The target is an EthD domain-containing protein from the fungal family Botryosphaeriaceae. The site spans a helical stretch, the loop that follows it and neighboring strands, and the binder is an antibody Fv.

Target sequence: MAITSTILYPNTPGKKFDLEYYLNTHMSLTEKVWGPLGLTSWRVVEFKAGADGGPPPYRLKTETVWESREKLDAAVANEQTSTIFGDVANFTDEAWIGMLGEEVGRSQKS

Starting design: VH: EVQLVQSGAEVKKPGSSVKVSCKASGGHFGVVFISWVRQAPGQGLEWMGAILAFLNSINYAQKFQGRVTITADESTSTAYMELSSLRSEDTAVYYCARALGLTAPMDYWGQGTLVTVSS VL: NFMLTQPHSVSESPGKTVTISCTRSSGSIDSNYVQWYQQRPGSAPTTVIYENDKRASGVPDRFSGSIDSSSNSASLTISGLKTEDEADYYCQSGDDSEKVVIFGGGTKLTVL

Structure prediction before any mutation:
């Protein structure tokens, strides 16, 4: 059963997030290491505004989709995964929020 | 700066349990493995298990399976190790240590927690 | 699971070179990286070598690590031995598929 991981990066005033590095280096590294290990897709959304028109509470989300929970667990234990986790300090110094879920609906449009 | 601070020393009776805490500061708690490693007096390092808090991914050494419970609380950046059915041979210093992968180098260590099991 | 076997103790004079071995009992030493830790009395261990042969930050270049596939072992070599190198040394590896971490039994280095 496919598993979705979502990561939300906070939008704390005065804190830096290196989006160019994240997209060009970190996500490339992630694809290289996890792509062969059951990562089927990812996407990144940059938030531009909150629903009230003010600054969004989170700056960015990253969704990853995995073939199965078993594949995700094995990928996390893989020795090369330390290169992904070790790279986080290169684009942010803040804690982020992560959660796992399963897709329960999708638009049929194409 | 990454820092791991453990709870204080404990004296326990055989058959009881102990729960040691390990509070992490600095770094990204959700993407680090926290390993628990013990060292009996005059003995070597013995890996007990590890947790990756982000995914609640927990792995135990076979020797401790069934007696050890490792947990984490992301909101306080704290990991816990509970060892039950204590025996005198469980007398040891218990360390927590951080690694960026399960088998990766443990690059930061707590100060250690002495657990003494005596009747 | 496998074991990592180290000599119980080694000793050598200041200025000389010492080599501490770490032999894997089953499966290949090449299957996972080997780390080396230094531990002084009363202190937590610190990393000196990681990923077989890379020095941790602040570790002098007289410390080196190597792998010998034919003897199924790793080695920590300390050249130009100094009295402050006197400590216990542990190798560590693991097994990704079994999801375990394995330490060697430790070696007490005495500098005479």
């Amino acid at each position: 059963m496919a598993i979705t991981s979502t990561i939300l990066y906070p939008n704390t005033p005065g804190k830096k997030f290196d989006l160019e590095y994240y997209l060009n280096t970190h996500m490339s590294l992630t694809e290289k290491v996890w792509g062969p290990l059951g990562l089927t897709s990812w996407r990144v959304v940059e938030f531009k505004a909150g629903a009230d028109g003010g600054p969004p509470p989170y700056r960015l989300k990253t969704e990853t989709v995995w073939e199965s929970r078993e594949k995700l667990d094995a990928a996390v234990a893989n020795e090369q995964t330390s290169t992904i986790f070790g790279d986080v300090a290169n684009f942010t110094d803040e804690a982020w929020i992560g959660m796992l879920g399963e897709e329960v609906g999708r638009s049929q449009k194409s | 700066e990454v820092q791991l601070v453990q709870s204080g020393a404990e004296v326990k009776k055989p058959g009881s349990s102990v729960k040691v805490s390990c509070k992490a500061s600095g770094g990204h708690f959700g993407v680090v493995f926290i390993s628990w490693v013990r060292q009996a007096p005059g003995q070597g390092l013995e890996w007990m298990g590890a947790i990756l808090a982000f995914l609640n991914s927990i792995n135990y050494a076979q020797k401790f399976q069934g007696r050890v419970t490792i947990t984490a609380d992301e909101s306080t950046s704290t990991a816990y190790m509970e060892l039950s059915s204590l025996r005198s041979e469980d007398t040891a210093v218990y360390y927590c240590a951080r690694a960026l992968g399960l088998t990766a180098p443990m690059d930061y260590w707590g100060q250690g927690t002495l657990v003494t099991v005596s009747s | 699971n496998f074991m990592l076997t180290q000599p119980h103790s080694v000793s050598e004079s200041p200025g000389k070179t010492v080599t501490i071995s770490c032999t894997r009992s089953s499966g290949s030493i090449d299957s996972n990286y080997v780390q080396w830790y230094q531990q002084r009395p009363g202190s937590a261990p610190t990393t000196v070598i990681y990923e077989n042969d890379k020095r941790a930050s602040g570790v002098p270049d007289r410390f080196s690590g190597s792998i010998d596939s034919s003897s199924n072992s790793a080695s920590l070599t300390i050249s130009g031995l100094k009295t402050e190198d006197e400590a216990d040394y542990y190798c560590q590896s693991g097994d990704d598929s079994e999801k375990v971490v394995i330490f060697g039994g430790g070696t007490k280095l005495t500098v005479l």

All structures and changes in binding described here come from computation, not from experiment. Binder residues are marked HC (heavy chain) or LC (light chain) and numbered sequentially along each chain. Each variant is made from the best design so far, called the template.

## Variant 1: HC His28Asn

HC His28Asn, in CDR-H1, comes out ahead in the prediction and becomes the template. The histidine lies against target Val88, Thr92, Asp93 and Glu94, hydrogen bonding to the backbone of Thr92 and Glu94. Asparagine keeps the Glu94 bond but shifts to target Ala95 and Trp96, so a smaller polar group may suit this loop better.

Elsewhere, HC Asn56 gains a backbone hydrogen bond to target Arg69 and HC Leu102 meets target Ala77. HC Leu55 loses target Leu100, and HC Leu100 loses target Ser82.

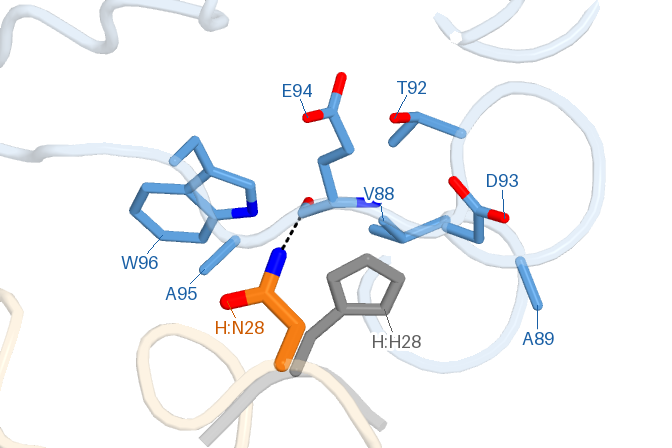
HC His28Asn near target Val88, Glu94, Ala95 and Trp96, with the old side chain gray, the new one orange and target residues blue. The close-ups each come from a single predicted structure, whose polar contacts are dashed; only those that persist from model to model count as bonds in the text.

## Variant 2: HC Gly30Asn

HC Gly30Asn is predicted to be advantageous and is carried forward. Glycine at this CDR-H1 position only grazes target Trp96. Asparagine rests against Ala95 and Trp96 and hydrogen bonds to the Trp96 backbone. The likely benefit is that its short amide both fills space and satisfies an exposed main-chain group. HC Val31 also picks up target Val88, while HC Leu55 trades target Leu72 for Leu100.

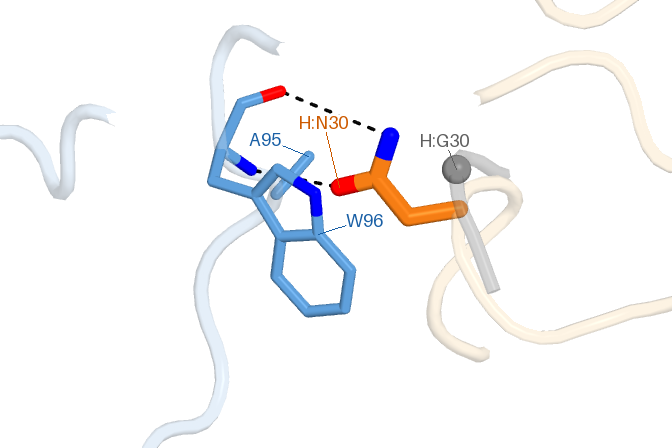
HC Gly30Asn beside target Ala95 and Trp96.

## Variant 3: HC Asn30Trp

With HC Asn30Trp, the design comes out far behind in the prediction, and the template stands. The complex cannot be modelled reliably, so there are no new contacts to read. Plausibly, the bulky indole neither fits against target Ala95 and Trp96 nor reproduces asparagine's bond to the backbone.

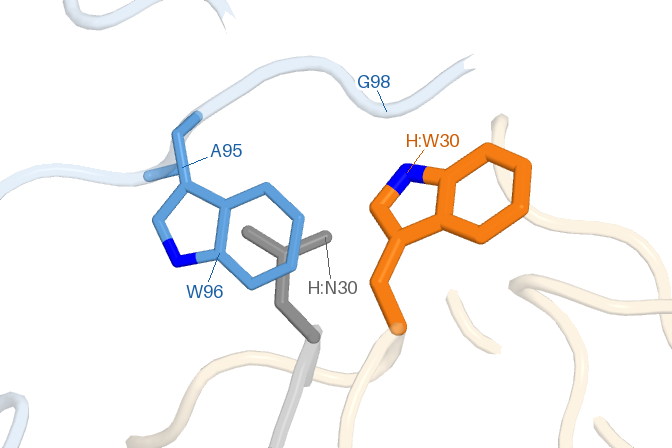
HC Asn30Trp with target Ala95, Trp96 and Gly98.

## Variant 4: HC Asn30Ile + LC Asn32Lys

The pair HC Asn30Ile + LC Asn32Lys is predicted to be severely damaging and is dropped. No dependable binding geometry emerges. Isoleucine has no side-chain group to bond with the target Trp96 backbone, and lysine replaces a CDR-L1 asparagine that touches and hydrogen bonds to target Glu79. A positive charge near glutamate looks attractive on paper, but this variant cannot separate the two swaps.

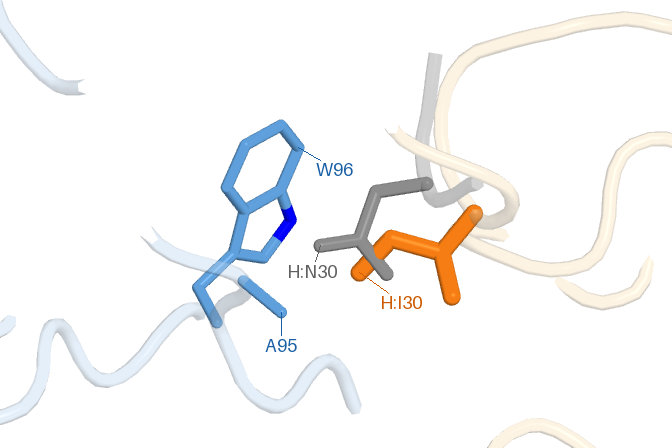
HC Asn30Ile next to target Ala95 and Trp96.

## Variant 5: HC Val31Ile + HC Phe54Val

HC Val31Ile + HC Phe54Val falls far behind in the prediction, so neither swap is kept. In the template, HC Val31 nestles against target Phe85, Val88 and Trp96, while HC Phe54 in CDR-H2 covers target Ile7, Trp96 and Gly98. The variant has no trustworthy placement on the target. Isoleucine may crowd a snug spot, or losing the ring may leave a hydrophobic gap, or both.

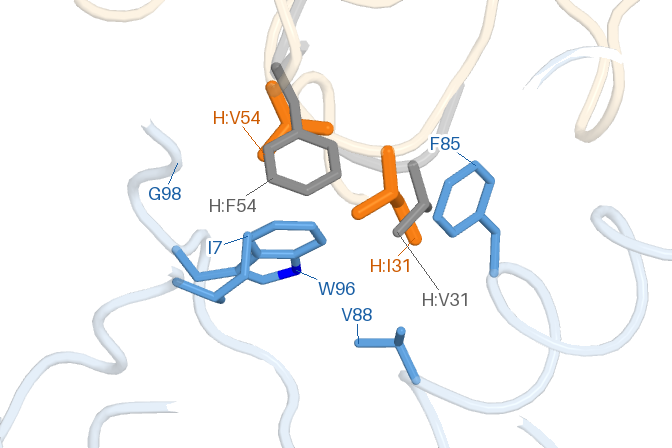
HC Val31Ile + HC Phe54Val among target Ile7, Phe85, Val88, Trp96 and Gly98.

## Variant 6: HC Asn30Lys

HC Asn30Lys is predicted to be highly damaging, and asparagine stays. Here too the modelled arrangement is too uncertain to interpret. Lysine can donate hydrogen bonds, but it is probably too long and flexible to replace a compact amide against target Ala95 and Trp96.

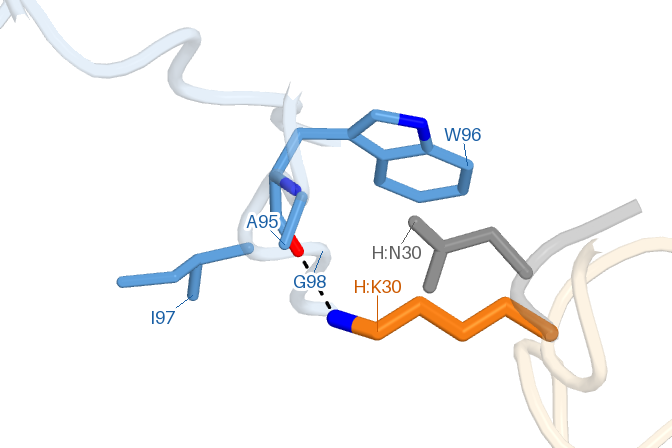
HC Asn30Lys alongside target Ala95 through Gly98.

## Variant 7: HC Leu100Tyr

In CDR-H3, HC Leu100Tyr comes out ahead in the prediction and joins the template. Leucine only skims target Ser82, Phe85 and Gly86, whereas tyrosine settles onto them. Glycine and serine leave a shallow patch on a helix, which a broad, flat ring probably covers better. The gain comes even though HC Phe33 loses contact with target Phe85.

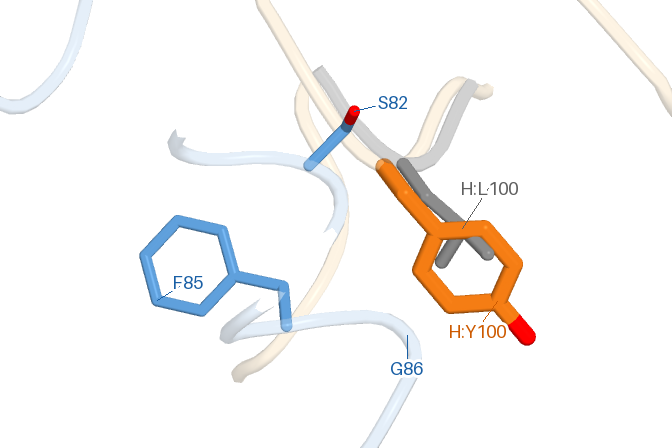
HC Leu100Tyr with target Ser82, Phe85 and Gly86.

## Variant 8: LC Ser97Glu

LC Ser97Glu leaves the prediction essentially level and is not adopted. Neither side chain at this CDR-L3 position makes a lasting contact with the target, which probably explains why the added charge matters so little.

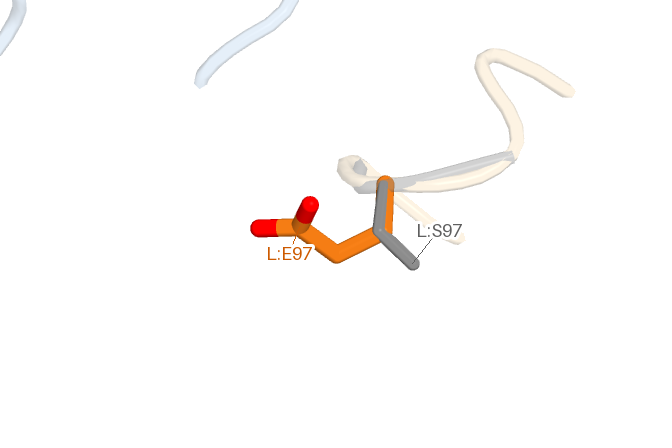
LC Ser97Glu, with no target residue close enough to draw.

## Variant 9: LC Tyr33His + LC Lys99Pro

Together, LC Tyr33His + LC Lys99Pro are predicted to be advantageous, and both enter the template. Histidine in CDR-L1 touches target Glu79 and bonds to it through the binder backbone, just as tyrosine does. Proline in CDR-L3 sits against target Ala77, as lysine does. The contacts therefore do not explain the gain, and this variant alone cannot assign it to either swap.

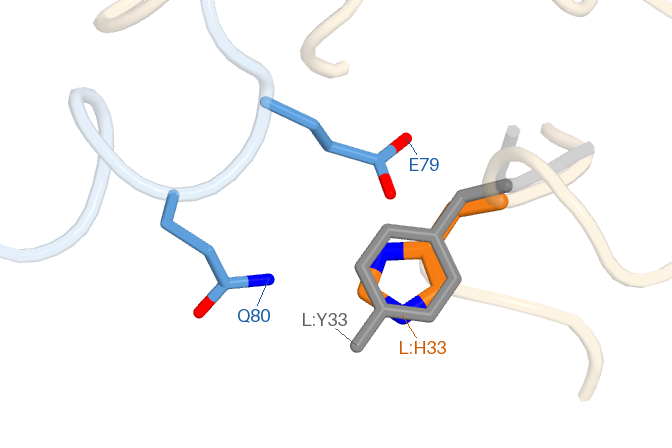
LC Tyr33His near target Glu79 and Gln80.

## Variant 10: LC His33Lys

LC His33Lys is predicted to be tolerated, with no real change, so the template keeps histidine. Lysine preserves the packing and the hydrogen bond with target Glu79. That bond uses the binder's main chain, which may be why the side chain matters little, even when its charge complements the glutamate.

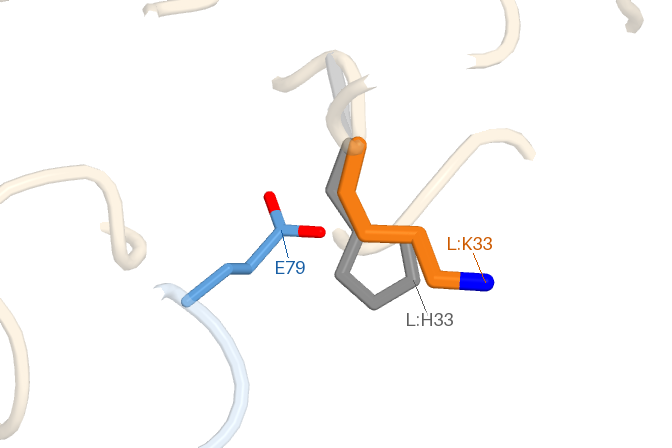
LC His33Lys beside target Glu79.

## Variant 11: HC Asn30Ile

On its own, HC Asn30Ile lands far behind in the prediction and is discarded. Isoleucine still touches target Trp96 but loses Ala95 and the bond to the Trp96 backbone. HC Asn28 moves from target Ala95 to Trp96, and HC Phe54 loses target Phe85 and Trp96. New contacts from HC Leu55 to target Val76 and LC His33 to target Glu79 do not compensate.

Since isoleucine is not much larger than asparagine, the hydrogen bond looks important in its own right. This swap could also account for variant 4, leaving the effect of LC Asn32Lys unknown.

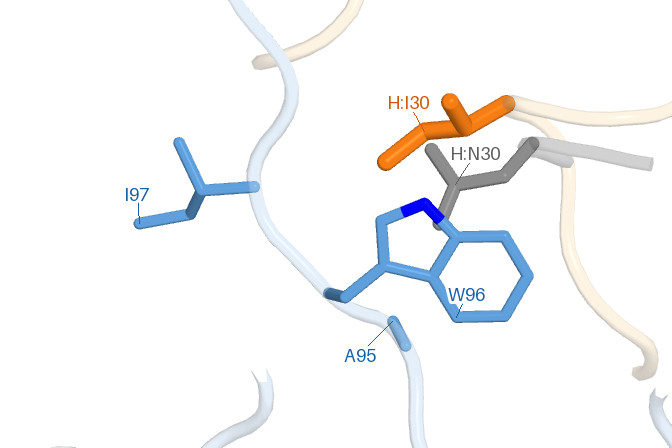
HC Asn30Ile with target Ala95, Trp96 and Ile97.

## Variant 12: LC His33Tyr

The reversal LC His33Tyr comes out about even in the prediction, and the template is unchanged. Both rings make the same contacts with target Glu79. Because LC Pro99 is still present, the result points to LC Lys99Pro as the main source of the gain in variant 9.

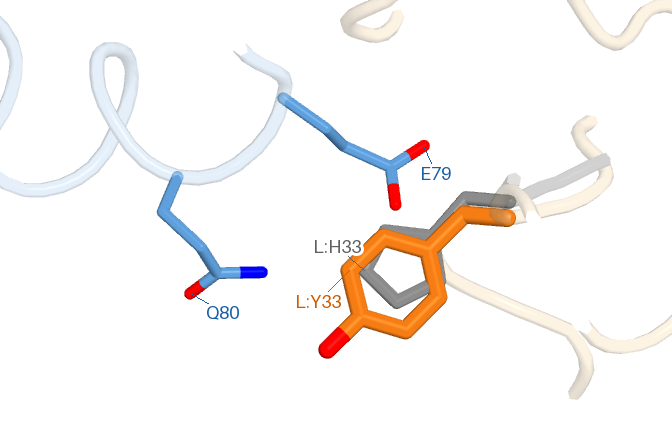
LC His33Tyr next to target Glu79 and Gln80.

## Variant 13: LC Pro99Ser

LC Pro99Ser is predicted to be neutral, so proline stays. Serine only brushes target Ala77, where proline sits more closely. Neither that contact nor proline's rigidity seems essential, and the earlier benefit may come from removing lysine.

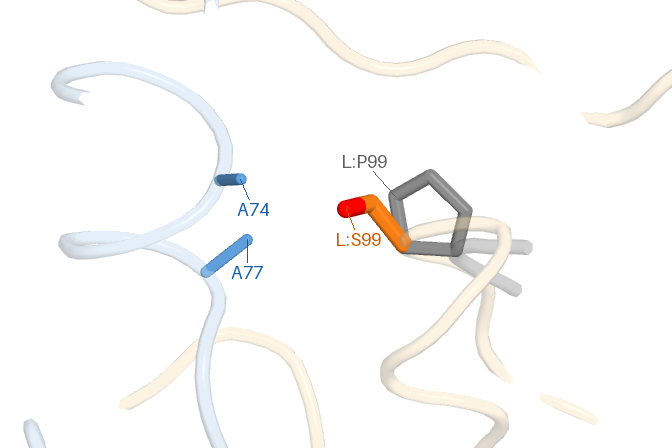
LC Pro99Ser near target Ala74 and Ala77.

## Variant 14: HC Asn28Phe + LC Asp96Ile

Combining HC Asn28Phe + LC Asp96Ile is predicted to be very damaging, and neither is retained. Phenylalanine leaves target Ala95 for Val88, Ala89 and Thr92 through Glu94. In CDR-L3, aspartate touches target Asn78 and Glu79 and bonds to the Glu79 backbone, while isoleucine touches Ala77 and Asn78 without that bond. HC Asn30 also loses target Ala95, and HC Ser57 loses its hydrogen bond to target Asp73. Added hydrophobic surface apparently cannot replace these interactions, though either swap could be responsible.

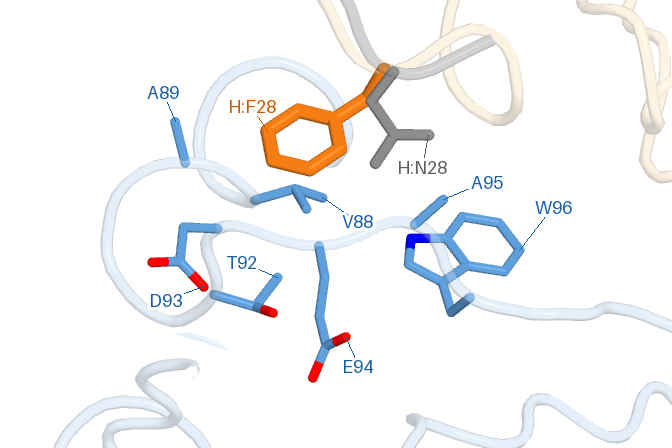
HC Asn28Phe with target Val88, Ala89 and Thr92 through Trp96.

## Variant 15: HC Asn28His + HC Leu55Ile

HC Asn28His + HC Leu55Ile comes out behind in the prediction and is set aside. Histidine gives up target Ala95 for Val88, Ala89, Thr92 and Asp93, bonding to the Thr92 backbone. Isoleucine in CDR-H2 keeps leucine's backbone bond to target Arg69 and its contact with target Leu100, and adds Leu72 and Val76. Variant 1 makes histidine the natural suspect, but HC Leu55Ile is never tested alone.

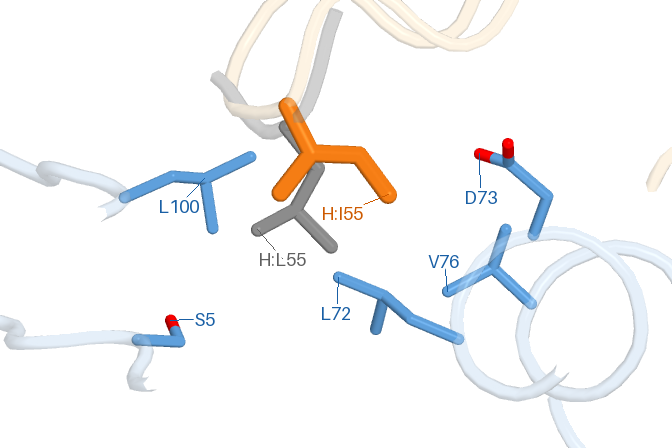
HC Leu55Ile among target Ser5, Leu72, Asp73, Val76 and Leu100.

## What the predictions favor

The best design overall is variant 9, far ahead of the start in the prediction. It carries HC His28Asn + HC Gly30Asn + HC Leu100Tyr + LC Tyr33His + LC Lys99Pro, and its interface is modelled with confidence.

Final design: VH: EVQLVQSGAEVKKPGSSVKVSCKASGGNFNVVFISWVRQAPGQGLEWMGAILAFLNSINYAQKFQGRVTITADESTSTAYMELSSLRSEDTAVYYCARAYGLTAPMDYWGQGTLVTVSS VL: NFMLTQPHSVSESPGKTVTISCTRSSGSIDSNHVQWYQQRPGSAPTTVIYENDKRASGVPDRFSGSIDSSSNSASLTISGLKTEDEADYYCQSGDDSEPVVIFGGGTKLTVL

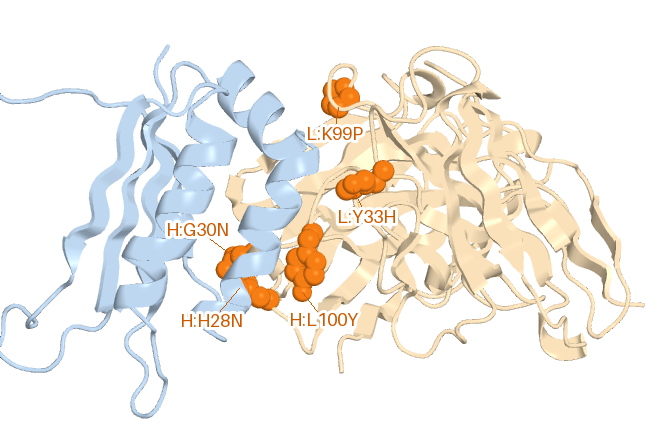
The final complex, with the target pale blue, the binder pale orange and side chains that differ from the start as orange spheres.

At the target loop around Ala95 and Trp96, the predictions favor short amides at HC 28 and especially HC 30, which bonds to the target backbone. Over target Ser82, Phe85 and Gly86, they prefer tyrosine to leucine at HC 100. Hydrophobic HC Val31, Phe33, Leu52, Phe54 and Leu55 cover target Ile7, Val76, Phe85, Val88, Trp96 and Leu100, while polar LC Asn32 and Asp96 hold target Glu79, although none of these binder residues is varied alone.

LC 33 and LC 97 tolerate the swaps tried, and LC 99 takes proline or serine, apparently in preference to lysine. The predictions argue against bulky, nonpolar or positively charged residues at HC 30, against enlarging HC 31 while shrinking HC 54, and against making HC 28 and LC 96 hydrophobic together.